A glycine sat in the middle of this binding site. With no side chain of its own, it left a low spot on a helix otherwise lined with larger groups. The target was a response regulator receiver domain-containing protein from Bacteroidota. Nothing here was measured at the bench: the structures and every effect on binding were computed.

The target sequence: MVDLACIIDDDQIYVFGLRKLIDFHKYSKNLLVFKNGAEAIKYMKPLISTSEELPDVILLDINMPVMDGWQFLDEFVKIKPMIKKKITIYMVSSSIDQADIEKAKTYQEVSDFIVKPVKEADLAKILG

The starting binder, a 94-residue minibinder: GEEEEEEEIDREIFKEMRKIFREILFNEKFDEETLEKYKKIVEEMAKKTKNPKLKLLIKFFIEFLELVYKERKEGKKISPSSFEFFFLELLKAR

The predicted pose of the binder on its target:
Amino acid sequence: MVDLACIIDDDQIYVFGLRKLIDFHKYSKNLLVFKNGAEAIKYMKPLISTSEELPDVILLDINMPVMDGWQFLDEFVKIKPMIKKKITIYMVSSSIDQADIEKAKTYQEVSDFIVKPVKEADLAKILG
Amino acid sequence: GEEEEEEEIDREIFKEMRKIFREILFNEKFDEETLEKYKKIVEEMAKKTKNPKLKLLIKFFIEFLELVYKERKEGKKISPSSFEFFFLELLKAR
Repeated sequence: MVDLACIIDDDQIYVFGLRKLIDFHKYSKNLLVFKNGAEAIKYMKPLISTSEELPDVILLDINMPVMDGWQFLDEFVKIKPMIKKKITIYMVSSSIDQADIEKAKTYQEVSDFIVKPVKEADLAKILG
Repeated sequence: GEEEEEEEIDREIFKEMRKIFREILFNEKFDEETLEKYKKIVEEMAKKTKNPKLKLLIKFFIEFLELVYKERKEGKKISPSSFEFFFLELLKAR
């Protein structure tokens, strides 16, 4: 169980199911949800010195309107040096794209690439 | 025994939820009357279970029905994989 998990994903039906699965199994004490990277960055930037309000784990979708997952990562890398907590990011995608998998590996902050849907077994591994 | 009857009730509730789930998966247009019918069916069966985890899942299922109705009323197409996720991870988790 982590203290604060975060989902950045614009698919409302998928996010609904994922939130309920996390809550049902008690994989996280608290949960943040953002519909795009811009909302997530807007939340995180003023809190970079307040580590307890920042997530421990982020499930980051690639394809989103306004600011996609790659754009979020580029902004996150800029603020990460000022953050005093380890934040683990898992990239999620609805399809297997080797270019995306290889690109994800270039970000040291990304722990793994997961093909959607993120299943209960995946959640147990990354949050349990 | 009494425990076997309770498990049978719970299995019937899951069976009914899965039936409704499949009906909405294949019916891209369902109206408010159909939504209320599904909710009433599941709510009435929910009164029969003593399992607090199943009561919570039923609440989630009702919220899911409402969300699907709202998304389709707004003309949004819902990904089959998002439907499959809810079914496999929450309705089959038991």

That glycine was the target's Gly17, on a helix that also carried Ile13, Tyr14, Phe16, Lys20, Leu21 and Phe24. Nearby loops supplied Asp11 and the stretch from Lys116 to Lys119. The binder faced them with its third and fourth helices. We will compare each variant with the baseline, the best design up to that point. Mutations always refer to the binder.

## Variant 1

We begin on helix 4 with Phe85Met. The phenylalanine had rested against the target's Tyr14, Gly17, Leu18, Leu21 and Pro117.

The swap was predicted to be harmless but no real gain, and the baseline stayed. Methionine gave up Leu21 and reached Val118, while the binder's Glu84 picked up Pro117. A flexible hydrophobic chain could apparently stand in for the ring.

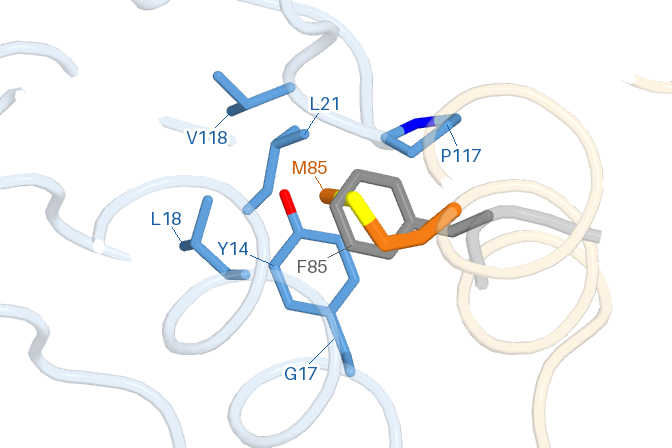
Phe85Met beside target Tyr14, Gly17, Leu18, Leu21, Pro117 and Val118, with the old side chain gray, the new one orange and the target's residues blue. Here and below, any dashes link polar atoms that lie close in one sampled model; the text counts only contacts that most of the models share.

## Variant 2

Leu67Ile and Phe86Leu came together. On helix 3, Leu67 had lain against the target's Ile13 and Phe16, and Phe86 had met Phe16 from helix 4.

The pair was predicted to weaken binding greatly, leaving no reliable placement for the binder. Isoleucine branches closer to the backbone than leucine, and leucine is smaller than phenylalanine. Either might have spoiled the fit around Phe16, although both remained hydrophobic.

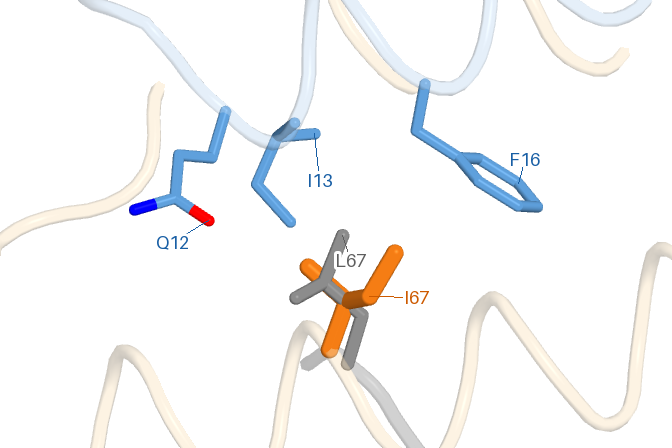
Leu67Ile with target Gln12, Ile13 and Phe16.

## Variant 3

Next came Glu71Leu with Phe85Trp. The glutamate on helix 3 had leaned on the target's Gln12 and Ile13, while Phe85 covered the patch around Gly17.

This design was predicted to bind more tightly and became the baseline. Both new residues kept their predecessors' partners. The binder's Phe64 gained Ile13 and its Phe86 gained Gly17, although its Glu89 lost Lys119 and a hydrogen bond to the backbone of Glu120. Leucine plausibly suited Ile13 better than a charged group did, and tryptophan may have filled the low spot more fully. Their contributions could not be separated.

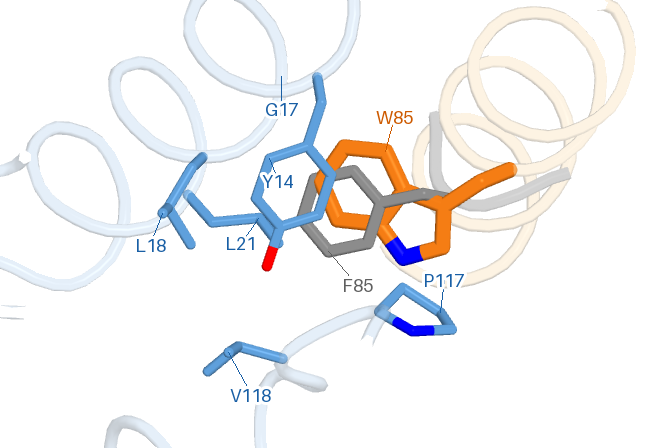
Phe85Trp among target Tyr14, Gly17, Leu18, Leu21, Pro117 and Val118.

## Variant 4

This variant combined Glu63Asn, Leu67Phe, Ser79Thr and Phe83Leu. Glu63 on helix 3 had touched the target's Phe16 and formed a salt bridge with Lys20, and Leu67 had contacted Ile13 and Phe16. Ser79, in a loop, only grazed Asp11, as Phe83 on helix 4 did Ile13.

Binding was predicted to diminish sharply, and no dependable complex emerged. Asparagine could not supply the charge for the salt bridge, and a ring at 67 may have crowded the target, but no single mutation could be blamed.

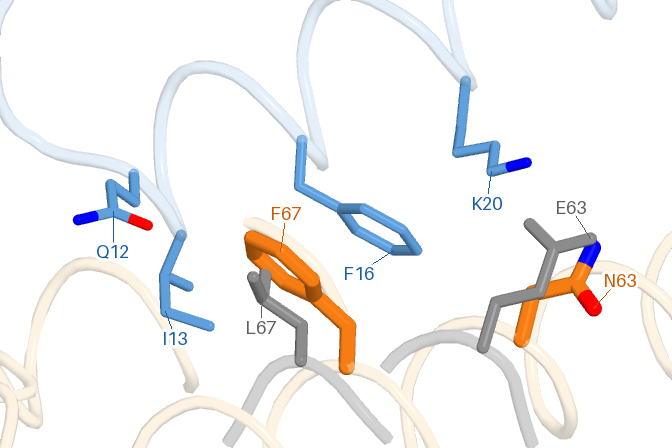
Leu67Phe and Glu63Asn near target Gln12, Ile13, Phe16 and Lys20.

## Variant 5

Now consider Ser82Ile, on helix 4. The serine had hydrogen-bonded to the target's Asp11 while sitting against Ile13 and Tyr14.

The mutation was predicted to be harmful and was dropped. Isoleucine kept the hydrophobic neighbors but had no hydroxyl to offer Asp11. In this setting, the extra bulk evidently did not repay the lost hydrogen bond.

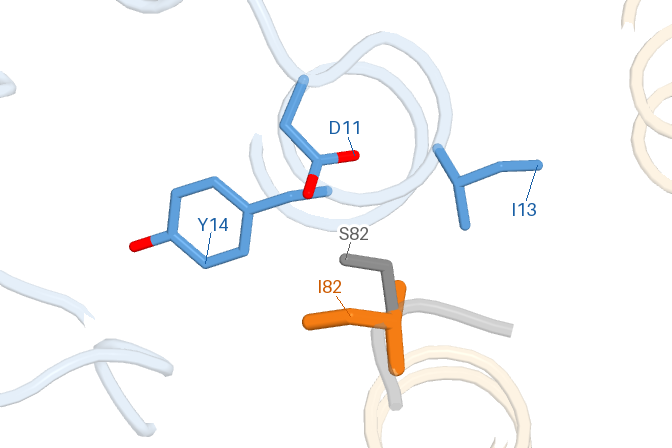
Ser82Ile with target Asp11, Ile13 and Tyr14.

## Variant 6

Leu71Met changed the residue lying against the target's Gln12 and Ile13.

Predicted binding was essentially unchanged, so leucine stayed. Methionine reached the same partners, suggesting that this position accepted hydrophobic chains of different shapes.

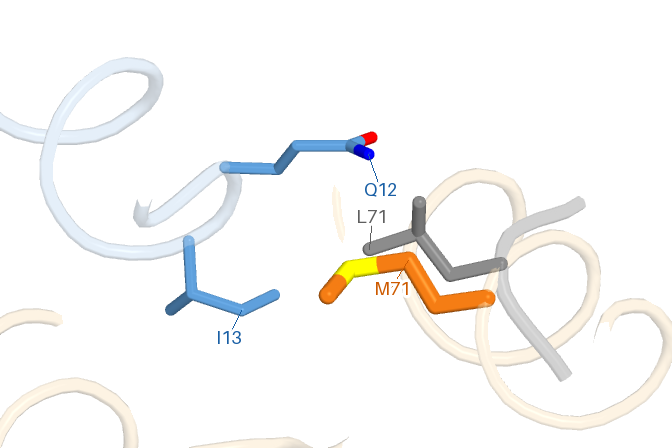
Leu71Met beside target Gln12 and Ile13.

## Variant 7

Ala93Met took us to the end of helix 4, where alanine had only brushed the target's Phe24.

The mutation was predicted to boost binding and joined the baseline. Methionine settled against both Leu21 and Phe24. Because it came alone, the gain was its own, probably from covering hydrophobic surface that a methyl group could scarcely reach.

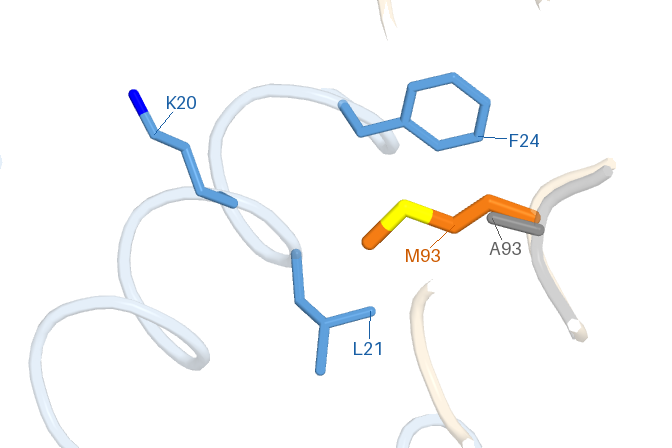
Ala93Met with target Lys20, Leu21 and Phe24.

## Variant 8

Here the mutations were Phe60Gln, Glu63Gln, Leu67Asn and Ser82Val. Phe60 on helix 3 had rested on the target's Lys20 and Phe24, and Glu63 had paired with Lys20 beside Phe16. Leu67 had met Ile13 and Phe16, while Ser82 had bonded to Asp11 next to Ile13 and Tyr14.

The variant was predicted to bind far more weakly, with no trustworthy docked arrangement. It put polar amides in place of hydrophobic groups and removed the partners of both Lys20's charge and Asp11's. Any of these losses could have contributed.

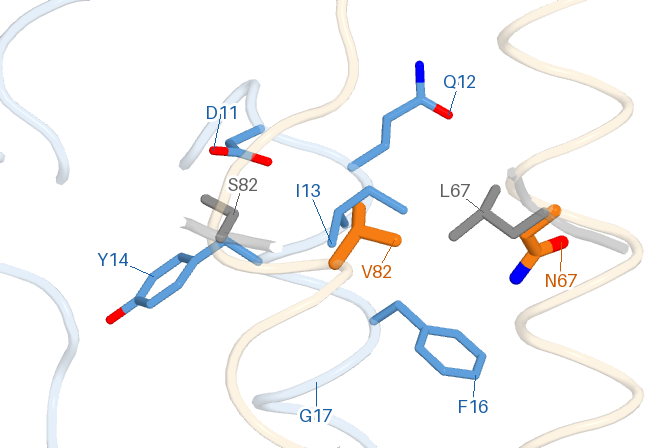
Ser82Val and Leu67Asn, laid onto the earlier design's pose, with target Asp11, Gln12, Ile13, Tyr14, Phe16 and Gly17.

## Variant 9

Leu67Arg was paired with Leu71Met. Both leucines had touched the target's Ile13, with Leu67 also on Phe16 and Leu71 on Gln12.

Together they were predicted to weaken binding, and the baseline held. Methionine preserved the contacts at 71, but arginine merely skimmed Gln12, Ile13 and Phe16. Since Leu71Met alone had been neutral on an earlier baseline, arginine was the likelier cause. Its charged tip was probably a poor match for this hydrophobic surface.

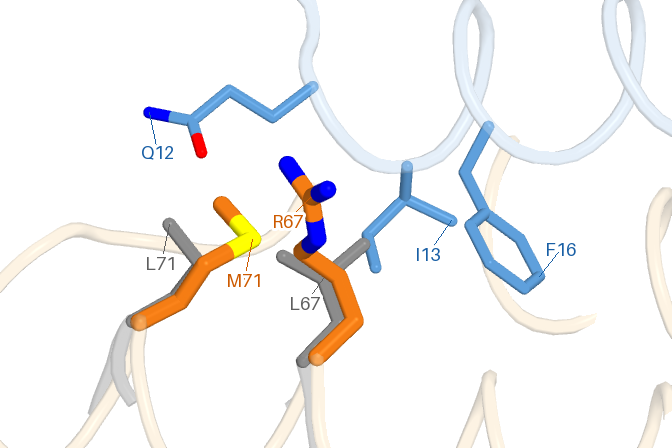
Leu67Arg and Leu71Met near target Gln12, Ile13 and Phe16.

## Variant 10

Phe83Met altered a helix 4 residue that had made only glancing contact with the target's Ile13.

This change was predicted to be helpful and was carried forward. Methionine's contact with Ile13 was just as marginal, so the contacts did not explain the gain.

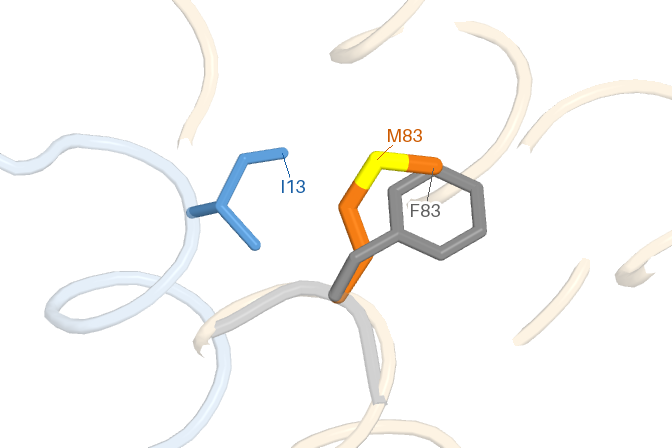
Phe83Met beside target Ile13.

## Variant 11

Leu67Gly, Phe86Leu, Glu89Arg and Met93Ile arrived as a group. Leu67 had covered the target's Ile13 and Phe16, and Phe86 had covered Phe16 and Gly17. Further along helix 4, Glu89 had touched Leu21, and Met93 both Leu21 and Phe24.

The set was predicted to be very harmful, and the binder's position became uncertain. Glycine removed a side chain and tends to destabilize helices, while leucine shrank the cover over Phe16. The charge reversal at 89 and the shorter reach at 93 may also have mattered.

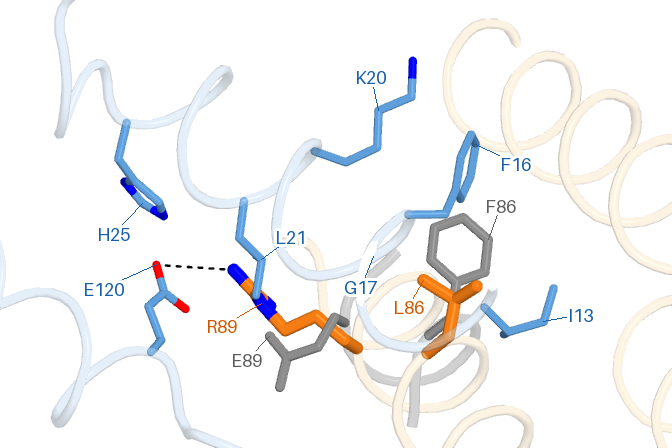
Phe86Leu and Glu89Arg with target Ile13, Phe16, Gly17, Lys20, Leu21, His25 and Glu120.

## Variant 12

With Ser81Arg we turn to a helix 4 serine that had no lasting contact with the target.

The mutation was predicted to leave binding about where it was, and it was not adopted. Arginine did reach the backbone of the target's Lys116 with a hydrogen bond. Such a bond may gain little when it competes with water and pins down a long, flexible chain.

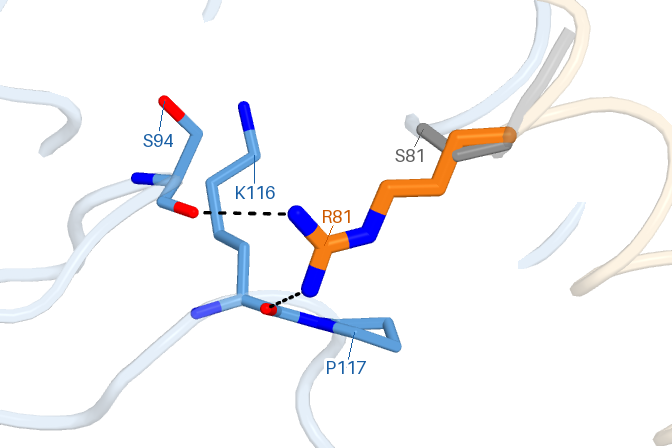
Ser81Arg near target Ser94, Lys116 and Pro117.

## Variant 13

Lys37Glu reversed a charge on helix 2, where lysine had made no persistent target contact.

It was predicted to be harmless, without benefit, and lysine remained. Glutamate also stayed clear of the target, which probably explained the indifference.

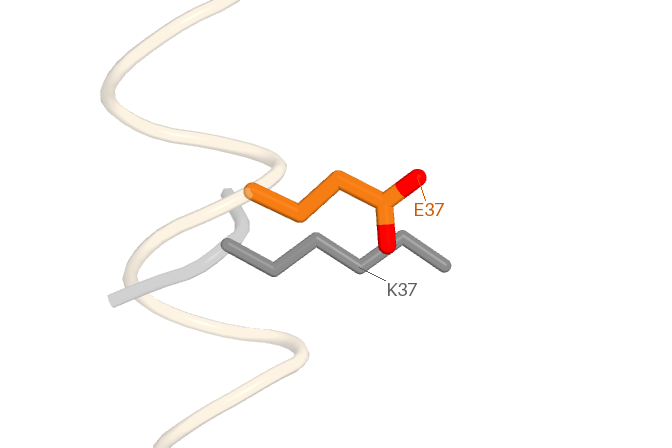
Lys37Glu, with no target residue close enough to be drawn.

## Variant 14

Phe60Tyr added a hydroxyl to a ring that, in the current baseline, lay against the target's Lys20.

Predicted binding hardly moved, so the baseline stood. Tyrosine contacted Phe24 as well as Lys20, but the two aromatic rings seemed to serve about equally well.

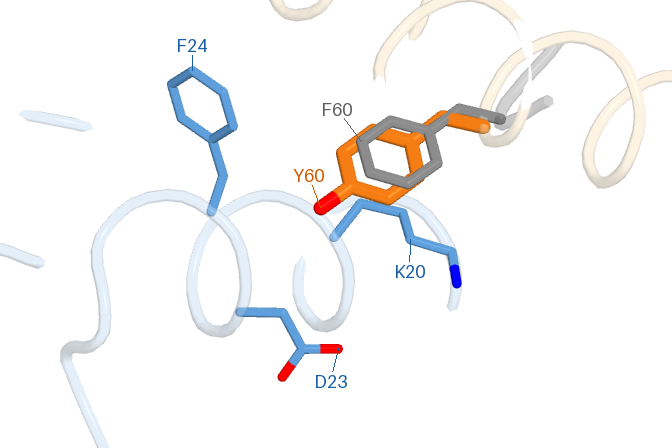
Phe60Tyr with target Lys20, Asp23 and Phe24.

## Variant 15

This variant brought together Lys59Gln, Phe60Tyr, Ser81Arg and Ser82Ile. Neither Lys59 on helix 3 nor Ser81 had held a steady target contact. Phe60 had leaned on the target's Lys20, and Ser82 had bonded to Asp11 beside Ile13 and Tyr14.

The combination was predicted to strengthen binding, and all four mutations entered the baseline. Gln59 stayed off the target, Tyr60 added Phe24, and Arg81 bonded to the backbone of Lys116. Ile82 again lost Asp11, but this time it also reached Pro117, and the binder's Trp85 gained a hydrogen bond to the backbone of Val118.

Remember that Ser82Ile alone had been predicted to diminish binding on an earlier baseline, while Phe60Tyr and Ser81Arg had each been neutral. Perhaps a closer fit against the target's loop now paid for the lost bond to Asp11. The credit belonged to the combination.

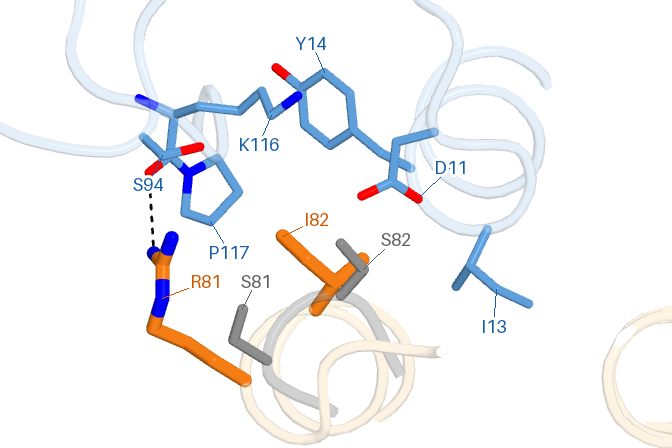
Ser82Ile and Ser81Arg with target Asp11, Ile13, Tyr14, Ser94, Lys116 and Pro117.

## Variant 16

Arg81Gln replaced the residue that had hydrogen-bonded to the backbone of the target's Lys116.

The variant was predicted to bind about as tightly, and arginine was retained. Glutamine lost the bond and only lightly touched Lys116 and Pro117. As in variant 12, that hydrogen bond appeared to be worth little by itself.

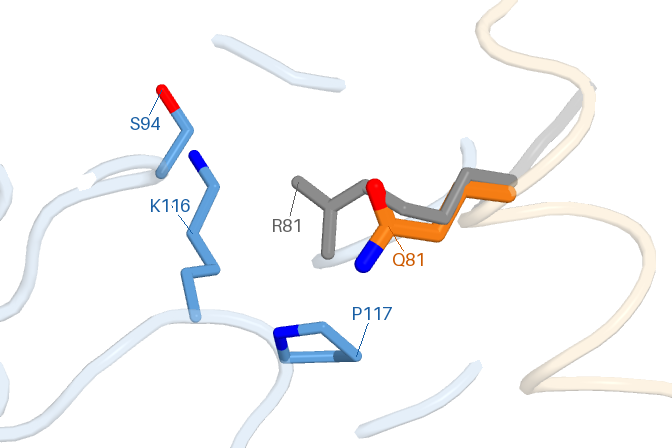
Arg81Gln near target Ser94, Lys116 and Pro117.

## The resulting design

The best design overall was variant 15: GEEEEEEEIDREIFKEMRKIFREILFNEKFDEETLEKYKKIVEEMAKKTKNPKLKLLIQYFIEFLELVYKLRKEGKKISPRIMEWFFLELLKMR

It carried Lys59Gln, Phe60Tyr, Glu71Leu, Ser81Arg, Ser82Ile, Phe83Met, Phe85Trp and Ala93Met. It was predicted to bind far more tightly than the starting binder, with a confidently modelled interface.

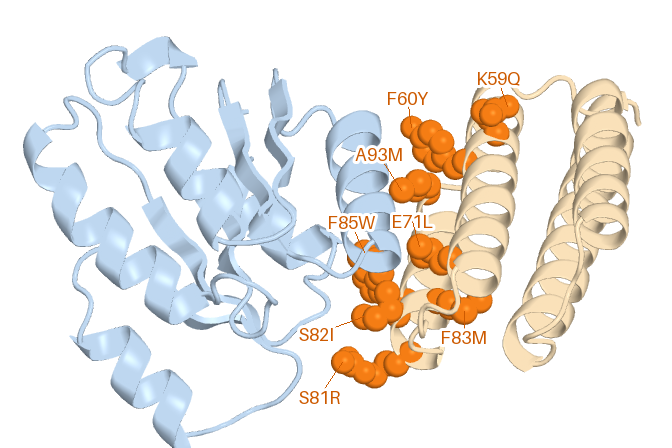
The whole final complex, with the target pale blue, the binder pale orange and the side chains that differ from the start as orange spheres.

So what did this target want? The predictions favored hydrophobic cover along its helix from Ile13 to Phe24. Around Ile13 and Phe16, that meant binder Phe64, Leu67 and Phe86, with leucine or methionine at 71. Position 85 suited a large hydrophobic group over Gly17, and tryptophan could also bond to the Val118 backbone. Methionine at 93 reached Leu21 and Phe24, while an aromatic ring at 60 and glutamate at 63 attended to Lys20.

The predictions also favored methionine at 83, for unclear reasons. Position 82 depended on context, with serine preferred until isoleucine came with other changes, and positions 37 and 81 were tolerant.

Above all, the predictions argued against disturbing the cluster around Phe16. Every variant that replaced Leu67, some also shrinking Phe86 or uncharging Glu63, was predicted to bind more weakly, although none of those mutations was tried alone. The favored approach was to preserve that center and extend hydrophobic contact at its edges.